Side-chain replacements in a nanobody against a bacterial DUF615 domain-containing protein

The target was a bacterial DUF615 domain-containing protein, possibly a single domain of it: MISKPEGKTCKMDTDYKSRTQKKNEDKALQSLGEQLVTLSSGQLLTMGLPDELLSAIELVRKIKSHSARRRQIQYIGVLMRQIDPQEIETSLNRIRSGGIRK

The starting nanobody, numbered sequentially and not by an antibody scheme, was: QVQLQESGGGLVQPGGSLRLSCAASGFTSSIKTMGWFRQAPGKEREFVAASNWDGGRTNYADSVKGRFTISTDNAKNTVYLQMNSLNSGDTAVYYCAASEKILLNPYDESKYDYWGQGTQVTVSS

Here is the predicted structure of the unmutated complex.
């Protein structure tokens, strides 16, 4: 941890994450990505996902190779870094608790 | 890091139109979502519209659907709000907002990292 001058204790100090923190976050994103691929197309559409992410999820369903499927799921995890994971979790919880209006 | 500047507000008659602009400057490559909010006197700020920075997905408050259109011009780092068929209920200060994340729930103002100073829109005869 590198200390900073007063008035610079904002997000810049917190931008440096440990390698362990980054690995845990990546595992969580990959786990969420794995959950997304189990949803129906109708369920996915209710989440308002970016077009690139939605397309990437739909592609997983057409992949037969285990290794190619795994790689596609990892790619989905990378795309999910741009999204707040709490919003994904909230949407998944709503779907699981009885579906989503609309 | 990111500064937002709204323009295009003013006085308009009922049924009229205005186009708001919001120019982004600074570290604009971090922006993923742009949004418009508004606040009438004595009321809480409310969501109006949002768009992904690439312009692919848009969202609108029910009260403005069909009358307002959000669009983006990435070359100019600018988002627009075309407002048609204006009525007195549209009188408010309109704020541009930006998020470093792609938002699934763009109506939640707490998800936006940067805010402009606002531009006044007044609809009166």
């Amino acid at each position: 941890m590198i200390s900073k001058p007063e008035g610079k204790t904002c997000k810049m100090d917190t931008d440096y994450k440990s390698r362990t923190q980054k690995k845990n976050e990546d595992k969580a994103l990959q786990s969420l990505g794995e959950q997304l691929v189990t949803l129906s197309s109708g369920q996915l559409l209710t989440m308002g996902l970016p077009d690139e992410l939605l397309s990437a999820i739909e592609l997983v369903r057409k992949i037969k190779s285990h290794s190619a499927r795994r790689r596609q799921i990892q790619y989905i995890g990378v795309l999910m870094r741009q999204i707040d994971p709490q919003e994904i979790e909230t949407s998944l919880n709503r779907i699981r608790s009885g579906g989503i209006r609309k | 890091q990111v500064q937002l500047q709204e323009s295009g507000g003013g006085l308009v008659q009922p049924g009229g139109s205005l186009r708001l602009s919001c120019a982004a400057s600074g570290f604009t490559s971090s922006i993923k979502t742009m949004g418009w909010f508004r606040q009438a006197p004595g009321k809480e700020r409310e969501f109006v519209a949002a768009s992904n920075w690439d312009g692919g997905r848009t969202n609108y408050a029910d009260s403005v659907k069909g009358r307002f259109t959000i669009s983006t011009d990435n070359a100019k780092n600018t988002v627009y709000l075309q407002m048609n068929s204006l009525n007195s209920g549209d009188t408010a200060v309109y704020y541009c907002a930006a998020s470093e994340k792609i938002l699934l729930n763009p109506y939640d103002e707490s998800k936006y990292d940067y805010w402009g100073q606002g531009t006044q829109v007044t609809v009166s005869s």

All structures and binding outcomes here were computed predictions, and none was measured in an experiment.

Candidate 1. The replacement p.Lys101Asn changed a CDR3 lysine that hydrogen-bonded to the backbone of target Arg81 and lay against Gln82 and Ile83. Computed binding went down sharply from the parent, at this point the starting nanobody. No reliable pose emerged, but asparagine was probably too short to reach that backbone while covering the neighbouring residues.

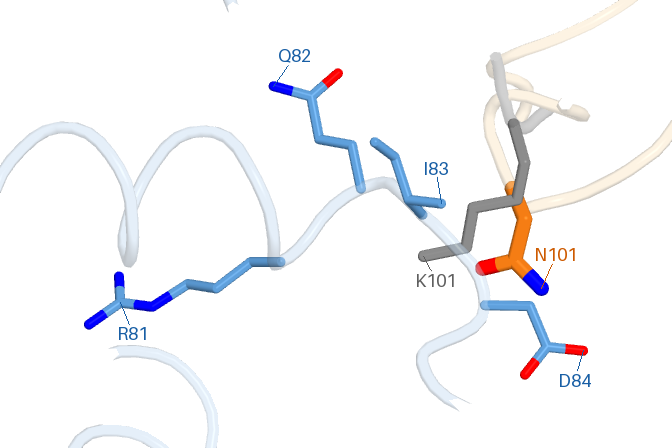
The p.Lys101Asn site beside target Arg81, Gln82, Ile83 and Asp84, with the old side chain gray, the new one orange and target residues blue. These views use one predicted model apiece and draw its polar contacts as dashes; the description keeps to bonds found in a majority of the models.

Candidate 2. In p.Leu104Met, the original CDR3 leucine nestled among target Leu49, Ile83, Glu87 and Ile88, with its backbone hydrogen-bonded to Glu87. The change was predicted to be harmless but no real gain, and the parent was kept. Methionine preserved those contacts and added target Met47, while binder Ile102 slipped off Ile83. This largely hydrophobic patch apparently accepted another flexible, nonpolar chain.

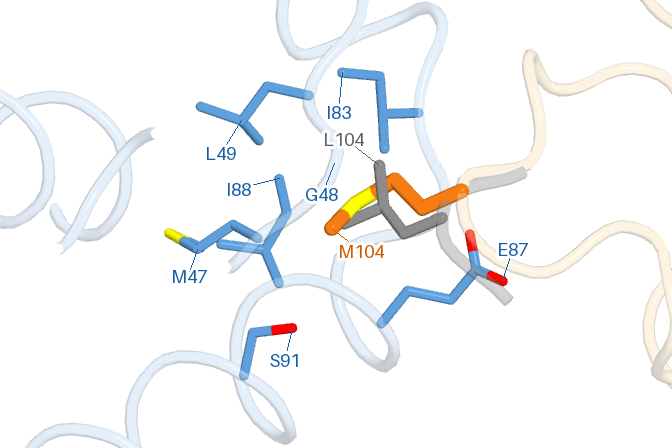
The p.Leu104Met site among target Met47, Leu49, Ile83, Glu87 and Ile88.

Candidate 3. The CDR1 lysine altered by p.Lys32Val rested against target Gln82. The modelled interaction got much weaker, and the nanobody could not be placed with confidence. So modest a contact hardly explained the loss, though a short, branched valine may also have disturbed the binder's own loops.

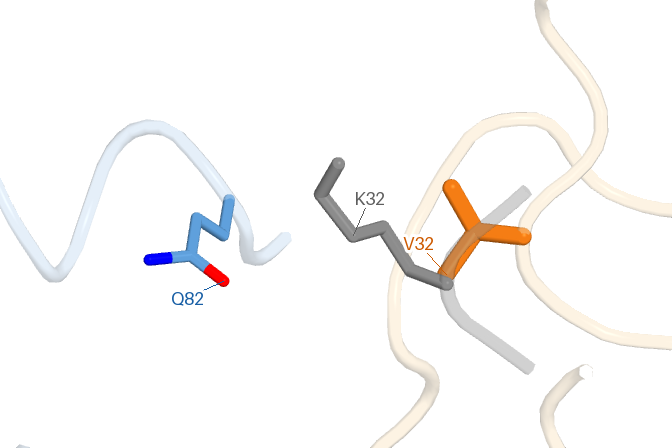
The p.Lys32Val site next to target Gln82.

Candidate 4. With p.Leu104His, an imidazole took the place of the leucine lying on target Leu49, Ile83 and Ile88. This was predicted to be very harmful and gave no dependable complex. A rigid, polar ring was presumably a poor match for those aliphatic side chains.

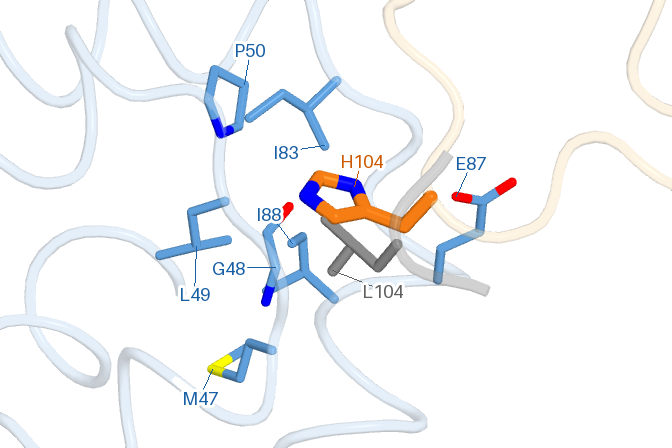
The p.Leu104His site with target Leu49, Ile83, Glu87 and Ile88.

Candidate 5. The replacement p.Ile102Glu involved a CDR3 isoleucine that touched target Pro50, Gln82 and Ile83 and shared a backbone-to-backbone hydrogen bond with Gln82. Computed binding went far down, leaving the pose uncertain. Glutamate could in principle make the same backbone bond, so the likelier trouble was losing nonpolar packing and putting a charge in its place.

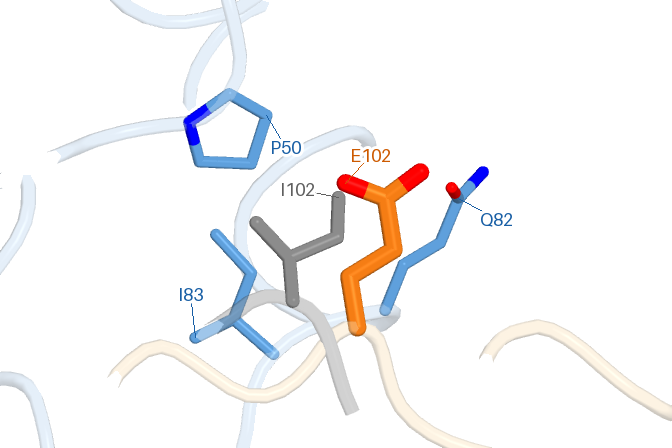
The p.Ile102Glu site near target Pro50, Gln82 and Ile83.

Candidate 6. In p.Leu104Lys, the leucine in the target's Leu49, Ile83 and Ile88 patch became a long, basic residue. The modelled interaction got far weaker, with no convincing pose. Although target Glu87 was close, it probably could not offset the cost of bringing a charge into nonpolar surroundings.

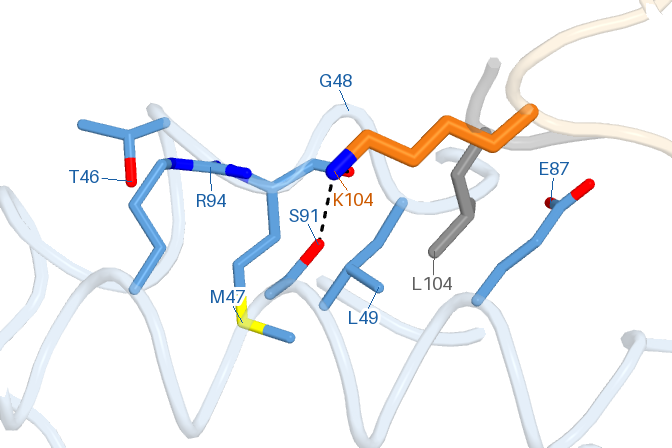
The p.Leu104Lys site with target Met47, Leu49, Glu87 and Ser91.

Candidate 7. The replacement p.Leu104Tyr put a large aromatic where leucine had met target Leu49, Ile83, Glu87 and Ile88. It was predicted to be strongly harmful, and no trustworthy arrangement was found. Since methionine had been tolerated, the ring was probably too broad and stiff, or its hydroxyl too polar.

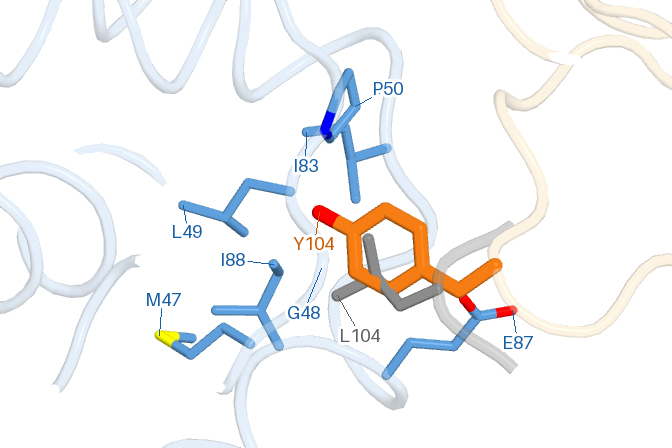
The p.Leu104Tyr site among target Leu49, Pro50, Ile83 and Ile88.

Candidate 8. In CDR2, p.Arg57Trp exchanged an arginine that hydrogen-bonded to the backbone of target loop residues Gly48 and Leu49. Computed binding went down steeply, and the docking was unreliable. An indole likely could not reproduce the way a guanidinium on a flexible arm donates to backbone carbonyls.

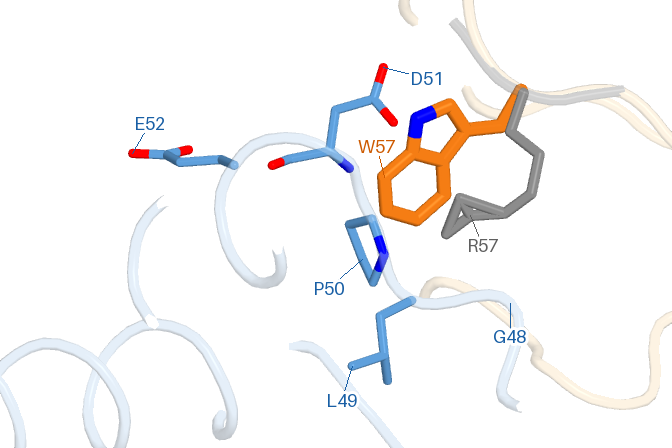
The p.Arg57Trp variant laid onto the parent's pose, beside target Gly48, Leu49 and Pro50.

Candidate 9. With p.Leu104Glu, an acid replaced the leucine that contacted target Leu49, Ile83, Glu87 and Ile88. The modelled interaction got much weaker and had no well-defined pose. The carboxylate would presumably have shed water to enter the patch, only to face the like charge of Glu87.

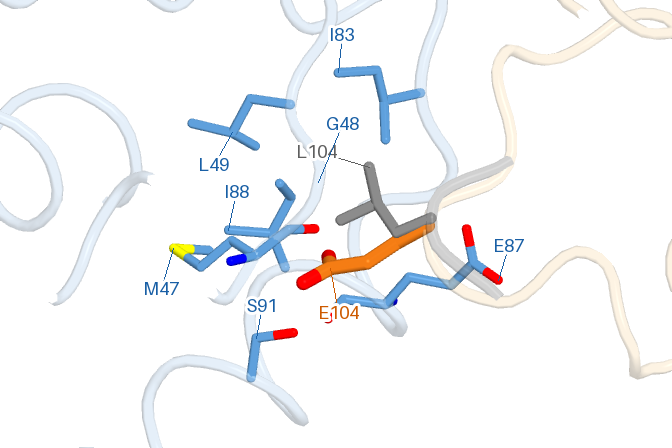
The p.Leu104Glu variant laid onto the parent's pose, among target Leu49, Ile83, Glu87 and Ile88.

Candidate 10. The CDR3 asparagine changed by p.Asn105Gln engaged the target only through a hydrogen bond from its own backbone to Glu87. Computed binding stayed about level, so the parent stood. Glutamine kept the bond and leaned on Glu87, and binder Lys111 gained a hydrogen bond to target Gln86. A slightly longer amide seemed to cover too little new surface to matter.

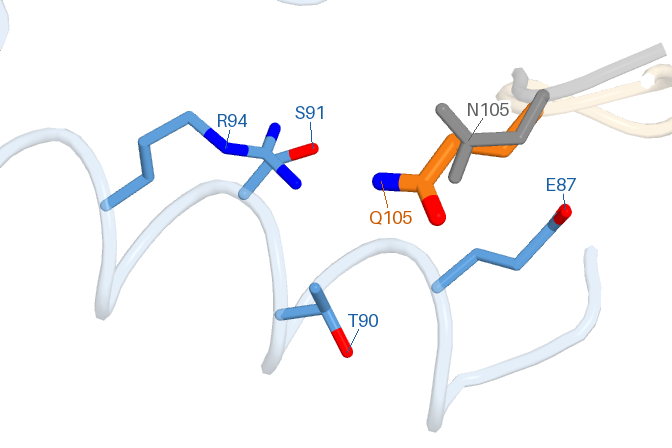
The p.Asn105Gln site facing target Glu87, Thr90, Ser91 and Arg94.

Candidate 11. In p.Asn105Tyr, the same asparagine, with its backbone bond to target Glu87, became an aromatic. Computed binding went up, and this candidate became the parent. Tyrosine retained the bond, lay along the target helix over Glu87, Thr90 and Arg94, and hydrogen-bonded to Ser91 and Arg94, although binder Ile102 lost touch with Ile83. The ring probably helped by covering helical surface that neither amide had reached.

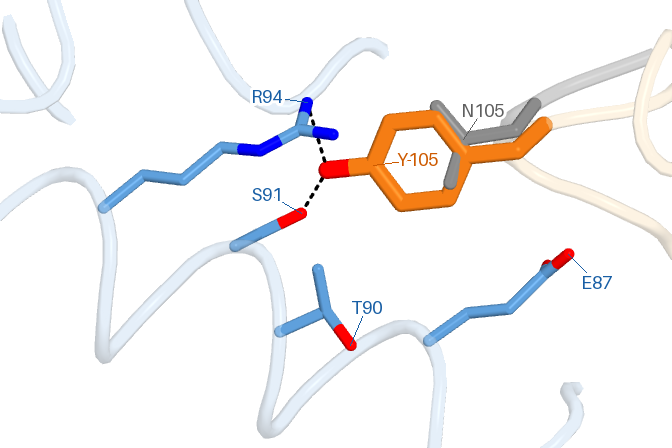
The p.Asn105Tyr site along target Glu87, Thr90, Ser91 and Arg94.

Candidate 12. On the Tyr105 parent, p.Ile102Gly removed the side chain resting on target Pro50 and Gln82, at the position whose backbone bonded to Gln82. This was predicted to be severely harmful, with no credible pose. As with glutamate, the nonpolar packing would have been lost, and glycine may also have loosened CDR3.

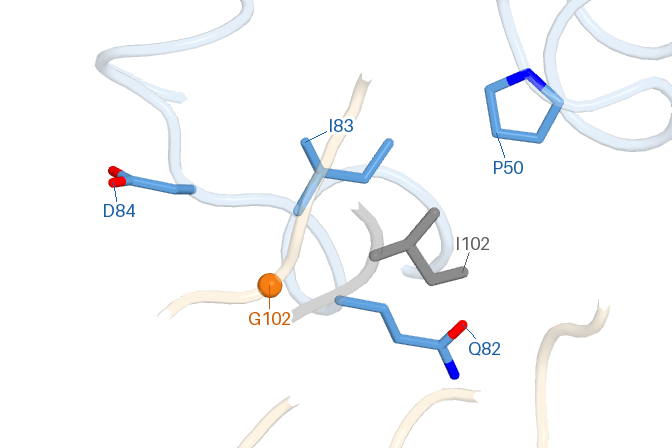
The p.Ile102Gly site near target Pro50, Gln82 and Ile83.

Candidate 13. The replacement p.Leu104Tyr was tried again, now beside Tyr105, with the leucine still seated on target Leu49, Ile83, Glu87 and Ile88. Computed binding went far down, and the pose was again unresolved. The improved neighbour evidently did not make the patch any more accommodating to a phenol ring.

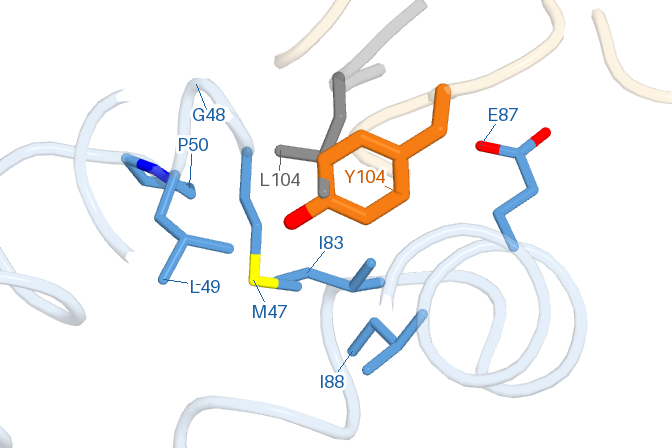
The p.Leu104Tyr site in the Tyr105 background, among target Leu49, Ile83, Glu87 and Ile88.

Candidate 14. In p.Leu103Ser, the original CDR3 leucine only grazed target Glu87. The modelled interaction got weaker. Serine hydrogen-bonded to Glu87, binder Lys111 formed a salt bridge with it, and binder Arg57 settled against Gly48. However, binder Tyr105 lost its contact with Thr90 and its hydrogen bonds to Ser91 and Arg94, suggesting that the small residue let the loop shift at the tyrosine's expense.

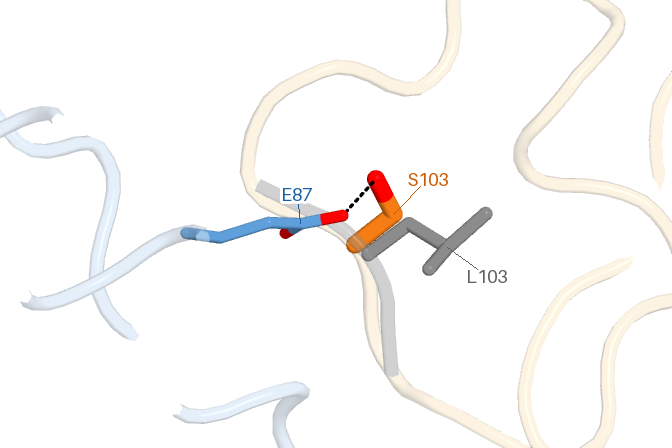
The p.Leu103Ser site next to target Glu87.

Candidate 15. With p.Leu103Arg, that leucine at the edge of target Glu87 became a long cation. The replacement was predicted to be helpful and joined Tyr105 in a new parent. Arginine formed salt bridges with target Asp84 and Glu87 and lay against the latter, so reach and complementary charge probably explained the gain. Elsewhere on the binder, Arg57 touched Gly48, Ile102 regained Ile83, Lys111 came off Glu87, and Tyr105 traded its hydrogen bond to Arg94 for one to the Ser91 backbone.

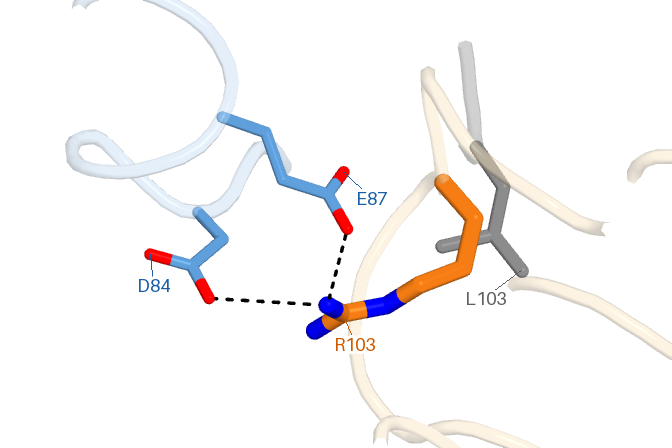
The p.Leu103Arg site with target Asp84 and Glu87.

Candidate 16. The arginine exchanged in p.Arg57Leu lay against target Gly48 and hydrogen-bonded to the backbone of Gly48 and Leu49. Computed binding went down heavily. Leucine sat instead on target Pro50 and Glu52, binder Arg103 no longer rested on Glu87, and binder Tyr105 lost Thr90 and its bond to the Ser91 backbone. Together with the tryptophan result, this implied that nonpolar contact could not substitute for arginine's hold on the loop backbone.

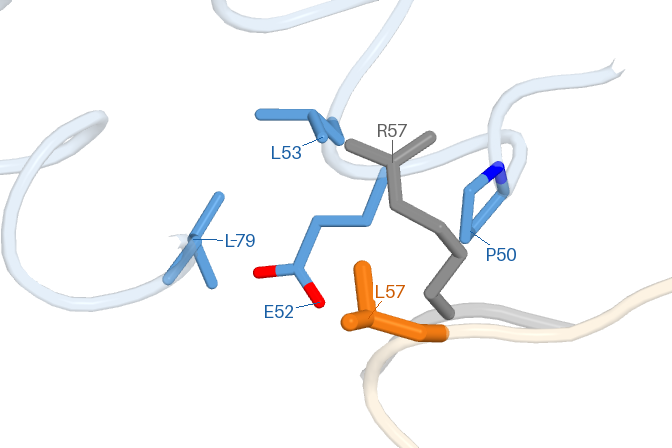
The p.Arg57Leu site with the parent laid onto the new pose, near target Pro50, Glu52, Leu53 and Leu79.

Candidate 17. In p.Lys111Tyr, the outgoing CDR3 lysine formed a salt bridge with target Asp84. The modelled interaction got weaker, and the parent was retained. Tyrosine merely brushed Glu87, and binder Arg103 stopped packing against that residue, although the Tyr105 backbone bonded to it. Giving up a charge pair for so little contact was the likely cost.

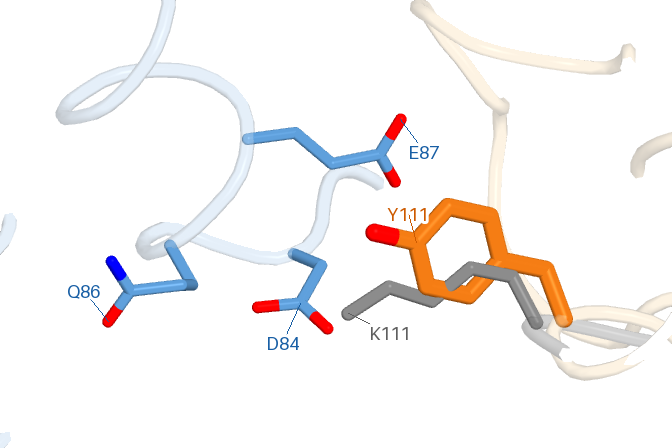
The p.Lys111Tyr site near target Asp84, Gln86 and Glu87.

Candidate 18. The replacement p.Asn52Arg lengthened a CDR2 residue that had no consistent contact with the target. Computed binding went up, and the change was kept. Arginine hydrogen-bonded to the backbone of target Gly48, while binder Ile102 again lost Ile83. The longer side chain probably bridged a gap that asparagine could not, reinforcing the loop already held by binder Arg57.

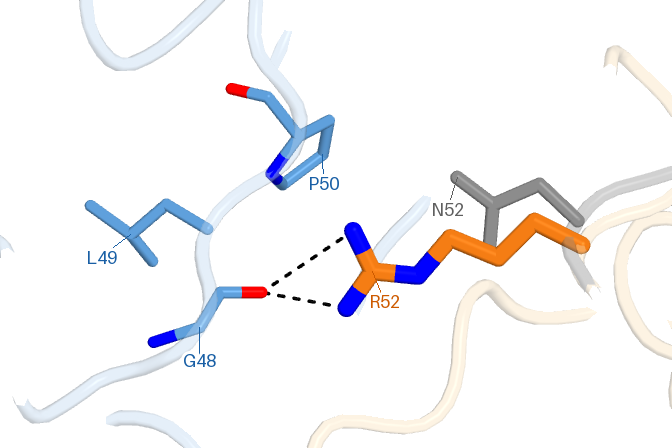
The p.Asn52Arg site beside target Gly48, Leu49 and Pro50.

The best design carried p.Asn52Arg/p.Leu103Arg/p.Asn105Tyr. Its modelled interaction was much stronger than that of the starting nanobody, and its interface was predicted with confidence.

Its sequence was: QVQLQESGGGLVQPGGSLRLSCAASGFTSSIKTMGWFRQAPGKEREFVAASRWDGGRTNYADSVKGRFTISTDNAKNTVYLQMNSLNSGDTAVYYCAASEKIRLYPYDESKYDYWGQGTQVTVSS

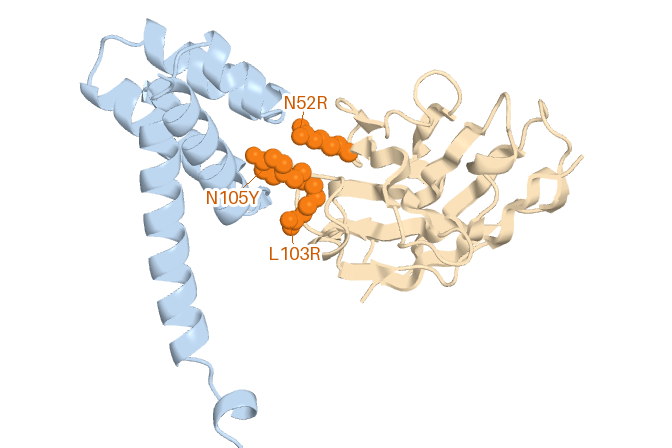
The whole final complex, with the target pale blue, the binder pale orange and the side chains changed by p.Asn52Arg/p.Leu103Arg/p.Asn105Tyr as orange spheres.

Against this target, the predictions favored a nonpolar CDR3 core: isoleucine at binder position 102 over target Pro50 and Gln82, and leucine or methionine at 104 among target Leu49, Ile83 and Ile88. Around it they favored long, basic side chains. Binder Arg52 and Arg57 held the target's Gly48 backbone, Lys101 reached the Arg81 backbone, Lys32 rested on Gln82, Arg103 paired with Asp84 and Glu87, and Lys111 paired with Asp84. Of the aromatic replacements, they favored only tyrosine at binder position 105, along the target helix from Glu87 to Arg94.

The changes to avoid, by the same predictions, were charges or rings at binder position 104, an acid or glycine at 102, serine at 103, and trading the basic residues at 32, 57, 101 or 111 for the neutral ones tried.